Researcher: The target is a bacterial cupin domain-containing protein, with the sequence MNWHIWRDCLALQPHPEGGYYCESYRSPTRIPLPQGERHCSTAIYYLLVGTQISRLHRLRSDEVWHFYQGVGLWVHELTPTGEHHVHRLGMDLAQGYRPQVVIPAGHWFCAEVARGSEEQGDRDRACLVGCTVSPGFEFADFEIGDRATLLAHYPQHQALIERFTPNP

The starting minibinder is MRRRSAERDYLPPANRRAFDRAVRSIHRDTGLSREDLRLFLFMASQSADTLAEAIAQGRAYAERLAR

Here is the predicted structure of the unmutated complex.
Amino acid sequence: MNWHIWRDCLALQPHPEGGYYCESYRSPTRIPLPQGERHCSTAIYYLLVGTQISRLHRLRSDEVWHFYQGVGLWVHELTPTGEHHVHRLGMDLAQGYRPQVVIPAGHWFCAEVARGSEEQGDRDRACLVGCTVSPGFEFADFEIGDRATLLAHYPQHQALIERFTPNP
Amino acid sequence: MRRRSAERDYLPPANRRAFDRAVRSIHRDTGLSREDLRLFLFMASQSADTLAEAIAQGRAYAERLAR
Repeated sequence: MNWHIWRDCLALQPHPEGGYYCESYRSPTRIPLPQGERHCSTAIYYLLVGTQISRLHRLRSDEVWHFYQGVGLWVHELTPTGEHHVHRLGMDLAQGYRPQVVIPAGHWFCAEVARGSEEQGDRDRACLVGCTVSPGFEFADFEIGDRATLLAHYPQHQALIERFTPNP
Repeated sequence: MRRRSAERDYLPPANRRAFDRAVRSIHRDTGLSREDLRLFLFMASQSADTLAEAIAQGRAYAERLAR
């Protein structure tokens, strides 16, 4: 698949976690919250290619993932009660994929490109998605997953945590 | 070359030297990896009004993690 067309036509830029992104919308409407004002919503395009990942992190807002094109994503969620949920984001409904996935505020999450094609190399696999955040993204609401802290809270999920908190 | 939308004027390429200096300074002061610091400054720049504000927010976040 030619994911370079998606990147170039949407003017996506490299994301430090991996992949490519751009903000497509930031609502001019602001709402008051106890932690301060926030835009009503923000939206991005996000593209993951091959072995690129979104690292474990959480927000103080809900995040909805929307499938647009490609092989699909697996969006991993760690709930406050210690459960690991795997959300298959895509259009293969018969195989349990859904084109929309909600990660509630405060839940840890990460993502990877769906695996399953034996005929396609890892560099050619890609997935284009949208992510909407409501209330809109502010850095004060963002927390990166710390490996040691997450392992202490979720020792039963060691393999997942180590994969999605990579240490260069 | 075609110009991008005005909503994307906050992207760090125009301020790369200042971000690189901030990454080196924060790395020296906290010991956190430069890869992580670039992520924090990038995320801060998405919602900050100014370059200086983004750097300050990313530094404050990094210092909190290093404690």

Modeller: Every structure and binding effect discussed here is predicted by computation, not measured.

Researcher: Binder loop residue L11 grazes target Q13, and F40 in helix 3 rests on target I144. Is the L11H, F40L variant worth pursuing?

Modeller: No, it is predicted to bind worse, so the starting design stays. H11 makes no lasting contact, while L40 touches target F139 as well as I144. Those contacts don't explain the loss, and either replacement could be responsible.

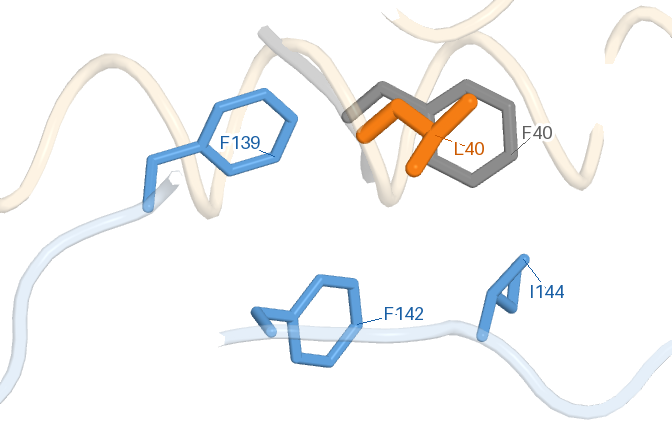
F40L beside target F139, F142 and I144, with the old side chain gray, the new one orange and target residues blue. Only one of the repeated predictions is pictured each time, with dashes for its possible hydrogen bonds; some don't hold up in repeat predictions, and the text doesn't count them.

Researcher: Binder E7 in helix 1 and E35 in helix 3 have no steady contacts. Does E7G with E35R hurt binding?

Modeller: No, it is predicted to help, and this becomes the best design so far. G7 forms a backbone hydrogen bond with target P14, perhaps allowed by glycine's flexibility. R35 reaches target P168, though it also nears the like-charged target R55. Either new contact could account for the gain.

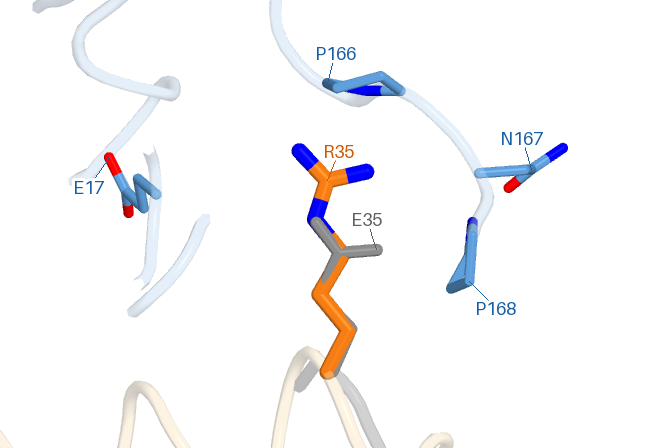
E35R with target E17, P166, N167 and P168.

Researcher: Binder L39 in helix 3 touches target E17 and I144. Y61 in helix 4 lies against target F139 and hydrogen-bonds to the I144 backbone. Do L39I and Y61L improve recognition?

Modeller: No, predicted recognition is far worse, with no reliable binding arrangement. Leucine lacks tyrosine's hydrogen-bonding hydroxyl, and isoleucine branches close to the helix backbone, so either could unsettle the fit.

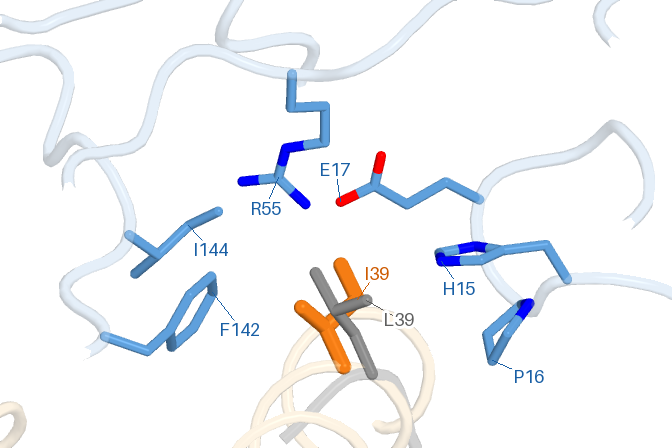
L39I laid onto the earlier design's pose, near target E17, R55 and I144.

Researcher: Binder Y10 in the loop contacts target Q13, and Q57 in helix 4 contacts target F139. Y10F with Q57V: good idea or bad?

Modeller: Bad; computed binding drops sharply. F10 only brushes Q13, although V57 keeps its F139 contact. Binder G7 and Q46 lose hydrogen bonds to target P14 and R26, respectively. Both replacements remove polar groups, which may help position the binder.

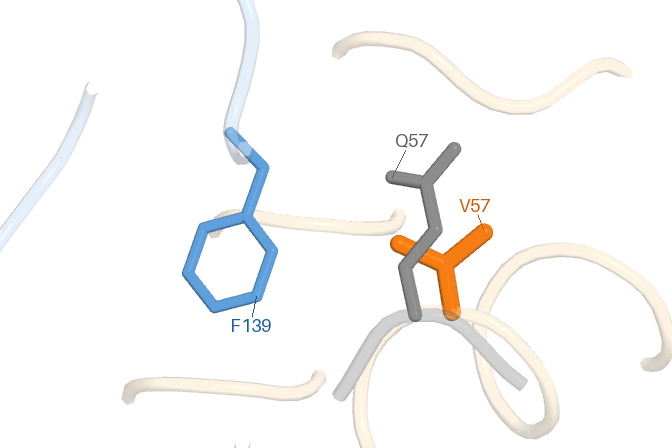
Q57V beside target F139.

Researcher: Binder A6 in helix 1 sits against target P14, and A44 in helix 3 against target F139. Is the A6G, A44I variant a better binder than the best design so far?

Modeller: No, it is predicted to be much poorer, and its placement becomes uncertain. Isoleucine may crowd F139 where a methyl group fits, while glycine may loosen helix 1.

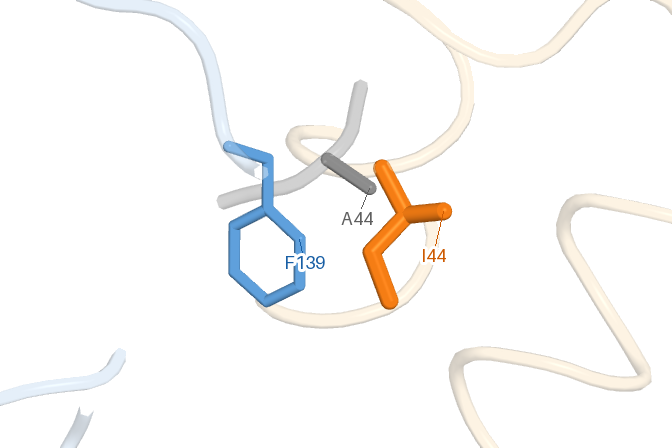
A44I beside target F139.

Researcher: Binder Y10 touches target Q13, L39 touches target E17 and I144, and Q57 touches target F139. Is Y10W, L39Y and Q57E worth pursuing?

Modeller: Yes, it is predicted to bind better, and all three carry forward. W10 and E57 keep the same partners, while Y39 adds target H15, R55 and F142. Binder R35 gains target P166, though the G7 hydrogen bond and a contact between binder F40 and target F139 disappear. Tyrosine's ring and hydroxyl plausibly suit this mixed polar and hydrophobic patch, but its contribution isn't isolated.

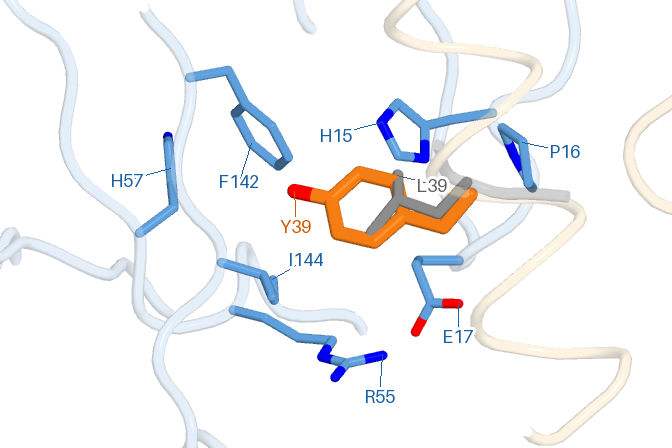
L39Y among target H15, E17, R55, F142 and I144.

Researcher: Binder A14 in helix 2 has no steady contact, and F40 rests on target I144. Before I order A14E with F40L, does binding suffer?

Modeller: No, predicted binding improves, making this the best design so far. E14 stays clear of the target, and L40 touches both F139 and I144. Binder D36 gains target I144, and Y61 gains target E143. Leucine may let its neighbours settle closer, but F40L also appears in the poorer L11H variant, so its value may depend on the accompanying residues.

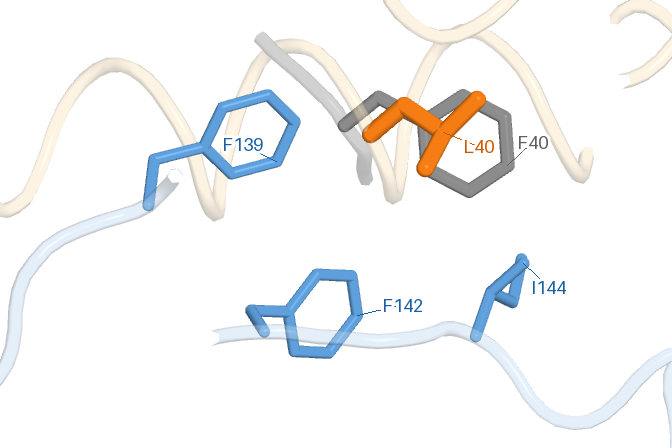
F40L with target F139, F142 and I144.

Researcher: Binder S47 in helix 3 touches target F137 and E138 and hydrogen-bonds to the F139 backbone. In helix 4, Y61 contacts target F139, E143 and I144, and L65 skims I144. Do S47D, Y61H and L65K improve recognition?

Modeller: No, modelled recognition worsens greatly. H61 hydrogen-bonds to the target backbone at F142 and I144, and K65 forms a salt bridge with E143. But D47 puts negative charge beside target E138, binder D36 approaches target D146, and binder Q46 loses its hold on target R26 and F137. Repulsion may outweigh the new bonds.

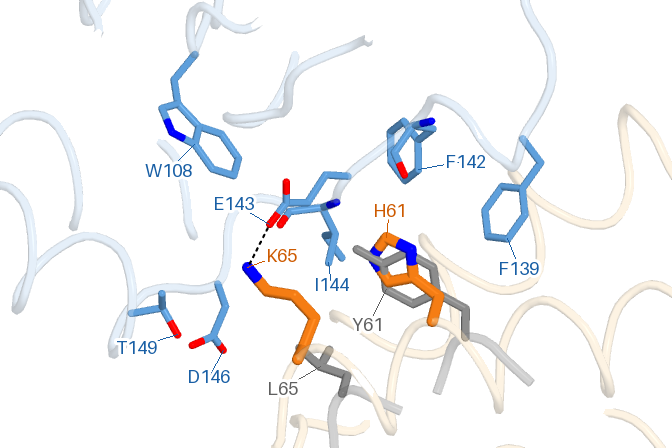
Y61H and L65K near target F139, F142, E143 and I144.

Researcher: Binder A6 grazes target H15 and P16, and L65 grazes target I144. Q46 in helix 3 touches target F137 and hydrogen-bonds to Y21 and, through backbone, R26. A6L, Q46D and L65W: good idea or bad?

Modeller: Bad; expected affinity falls steeply. L6 makes no steady contact, D46 keeps the same partners, and W65 rests on I144 and hydrogen-bonds to target D146. Binder D36 and L40 both lose I144, so tryptophan may be displacing useful packing. Partly burying a charge at 46 could also be costly.

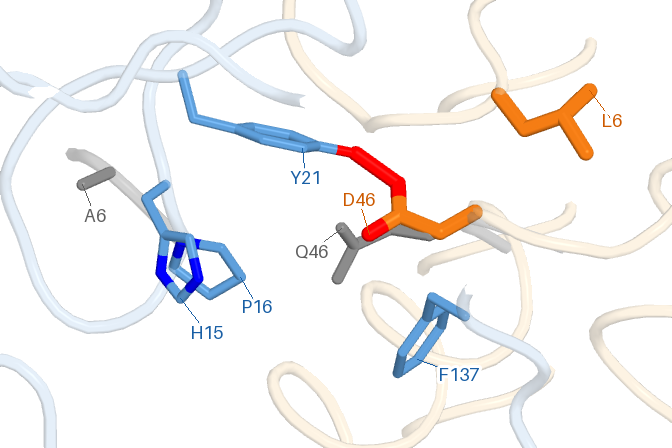
Q46D and A6L with target H15, P16, Y21 and F137.

Researcher: Binder E57 and Y61 both touch target F139, and Y61 also contacts E143 and hydrogen-bonds to the I144 backbone. Does E57D with Y61N make a better binder?

Modeller: No, a far poorer one in the prediction. Both still touch F139, but N61 loses E143 and I144, and the binder shifts. The shorter side chains probably cannot span the same gap.

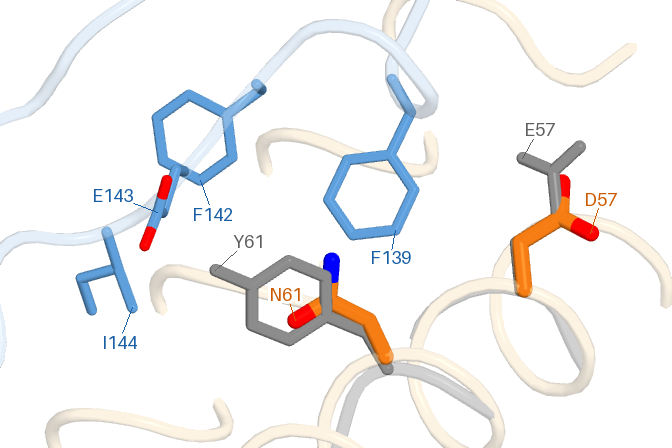
Y61N and E57D near target F139, E143 and I144.

Researcher: Binder W10 now lies against target P16, R34 in helix 3 has no steady partner, and Y39 contacts target H15, E17, R55, F142 and I144. Is W10Y, R34E and Y39L worth pursuing?

Modeller: No, it is predicted to bind much worse. Y10 moves to target Q13, E34 makes no contact, and L39 gives up H15 and F142. Binder R35 also loses its salt bridge with target E17. This supports the larger aromatics at 10 and 39, though the charge reversal at 34 could contribute.

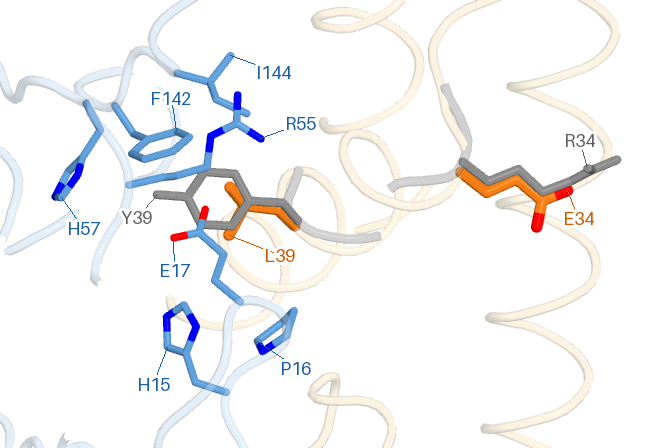
Y39L and R34E with target H15, E17, R55, F142 and I144.

Researcher: Binder R16 and R17 in helix 2 have no steady target contacts. Do R16H and R17E hurt binding?

Modeller: No, they are computed to be essentially neutral, and the best design so far stays. Neither new residue engages the target, which probably explains the tolerance.

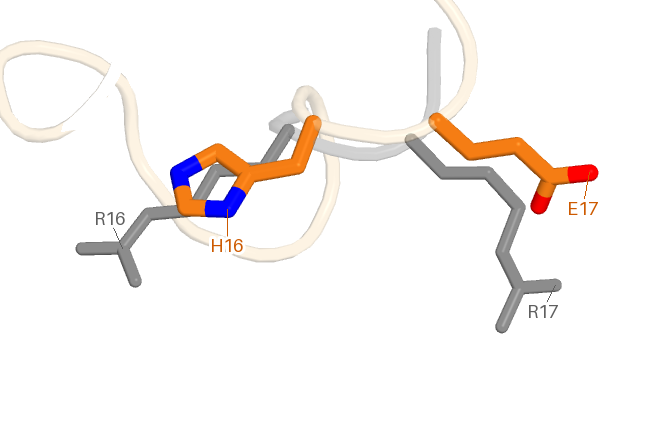
R16H and R17E, with no target residue near enough to draw.

Researcher: Binder Y39 spans the patch from target H15 to I144, and S47 touches target F137 and E138 while hydrogen-bonding to the F139 backbone. Do Y39M and S47A improve recognition?

Modeller: No, predicted recognition deteriorates badly, leaving no dependable pose. Methionine lacks the broad ring and alanine lacks serine's hydroxyl, so two anchors may weaken together.

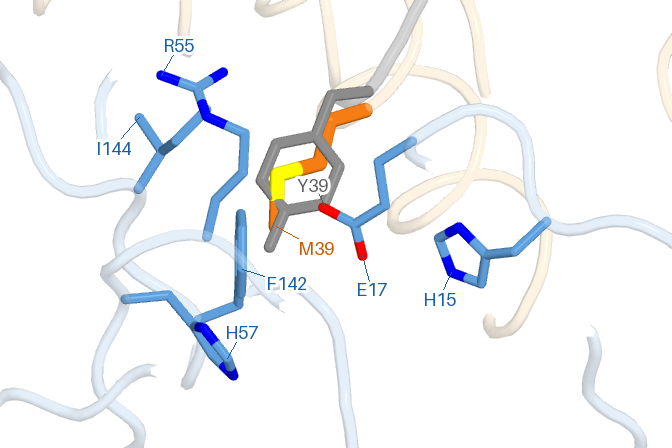
Y39M among target H15, E17, R55, F142 and I144.

Researcher: Binder A44 touches target F139, and S47 lies along target F137 to F139. A44Y with S47W: good idea or bad?

Modeller: Bad; modelled binding drops heavily, and the binder finds no convincing placement. Helix 3 probably runs too close to this target loop to fit the added rings.

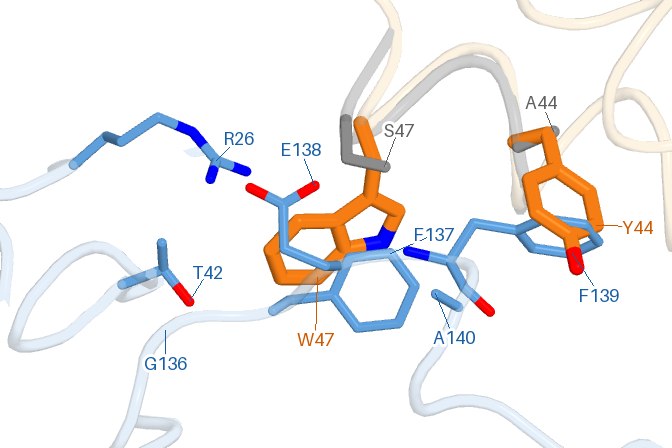
S47W and A44Y laid onto the earlier design's pose, near target F137, E138 and F139.

Researcher: In binder helix 3, D36 forms a salt bridge with target R55 and touches I144, L40 touches target F139 and I144, and F42 covers target H15, P16 and Y21. Is D36M, L40I and F42L a better binder?

Modeller: No, it is predicted to be poorer. M36 keeps I144 but forfeits the salt bridge, I40 loses F139, and L42 keeps its partners with a smaller surface. Binder R35 gains a hydrogen bond to the target E17 backbone, which apparently doesn't compensate.

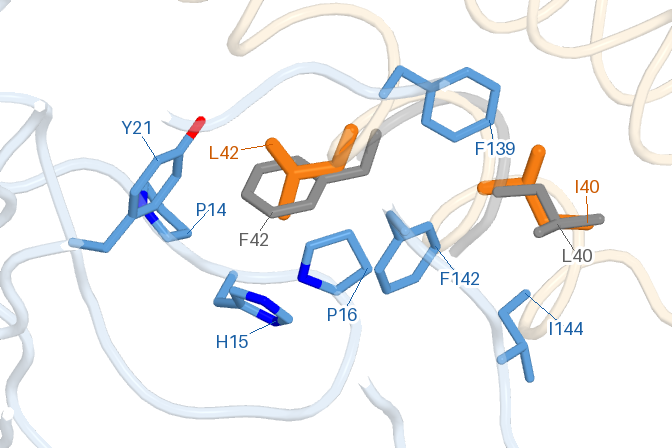
F42L and L40I with target H15, P16, Y21, F139 and I144.

Researcher: Binder E57 rests on target F139, as does Y61, which also holds E143 and I144. Is E57R with Y61L worth pursuing?

Modeller: No, predicted binding is far worse, with no trustworthy pose. The charge reversal may matter, but every variant replacing Y61 fares badly, suggesting that its long ring and hydroxyl are hard to substitute.

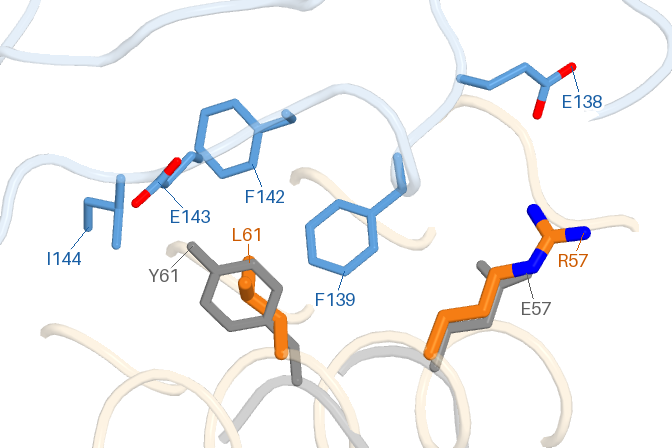
Y61L and E57R near target E138, F139, E143 and I144.

Researcher: Binder R2 in helix 1, and R17 and R24 in helix 2, have no steady target partners. Does R2S with R17E and R24E hurt?

Modeller: No, predicted binding is about the same, and they aren't carried forward. The new residues also lack steady contacts, so charge here seems to matter little.

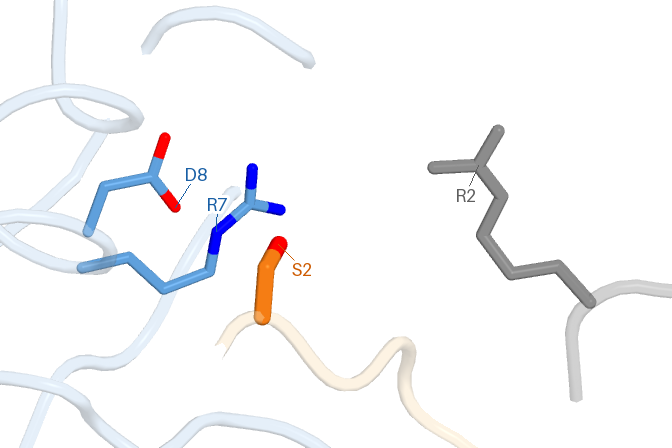
R2S near target R7 and D8, with the old binder laid onto the new pose.

Researcher: Binder D9 in the loop touches target P14, and F42 covers target H15, P16 and Y21. Do D9M and F42L improve recognition?

Modeller: No, computed recognition worsens. M9 lets go of P14, L42 keeps its partners, and binder Y61 loses target E143. Both variants containing F42L decline, hinting that a flat ring suits these cyclic side chains, although both also lose the contact between binder position 9 and P14.

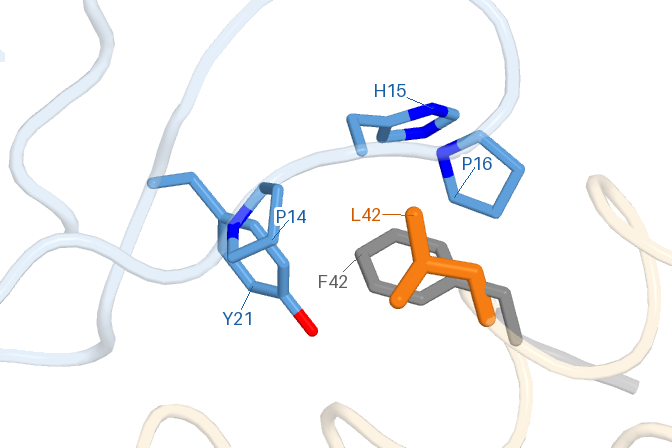
F42L with target P14, H15, P16 and Y21.

Researcher: Binder D36 pairs with target R55 and touches I144, while E57 touches target F139. D36Q with E57K: good idea or bad?

Modeller: Bad; expected binding falls sharply, and no clear pose emerges. Neutral glutamine cannot form the salt bridge. Lysine may also be unwelcome, since both variants with a positive residue at 57 lose their pose, though neither isolates that change.

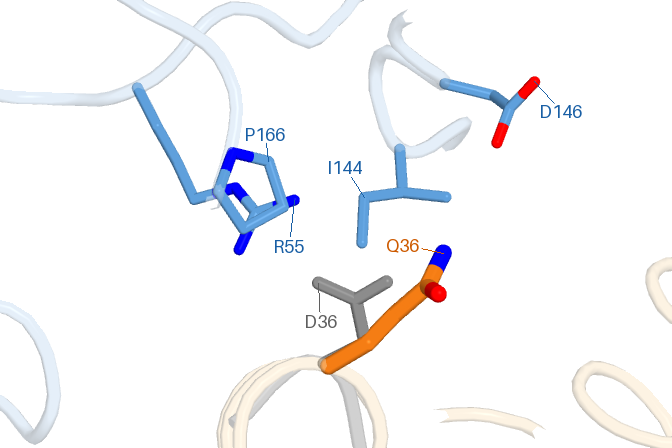
D36Q laid onto the earlier design's pose, near target R55, I144, D146 and P166.

Researcher: Which design comes out best overall?

Modeller: The one carrying E7G, Y10W, A14E, E35R, L39Y, F40L and Q57E. It is predicted to bind far better than the start, with a confidently modelled interface. Its sequence is MRRRSAGRDWLPPENRRAFDRAVRSIHRDTGLSRRDLRYLLFMASQSADTLAEAIAEGRAYAERLAR

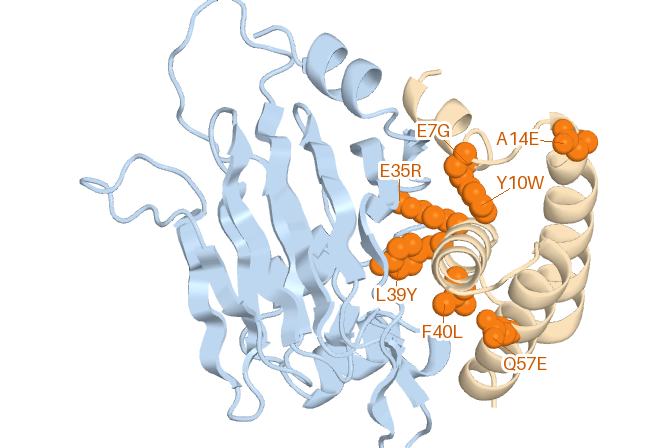
The whole final complex, with the target pale blue, the binder pale orange and side chains that differ from the start as orange spheres.

Researcher: What does this target want from a binder?

Modeller: The predictions favor a helix laid across the target's hydrophobic F137, F139, F142 and I144, using binder L40 and M43, with small residues at 44 and 47 and serine bonding to the F139 backbone. They favor binder aromatics around that core: Y39 reaching target H15 and F142, F42 and W10 on target P16, and Y61 covering target F139 while bonding to the I144 backbone.

Among polar binder residues, they favor D36 opposite target R55, R35 opposite target E17, Q46 bonding to target Y21, and glutamate or glutamine at 57. They disfavor bulk at 44 and 47, an acid beside target E138, shorter or positive residues at 57, and loss of the aromatic rings, while binder positions 2, 16, 17 and 24 appear tolerant. Because replacements always come in groups, each single-position preference remains an inference.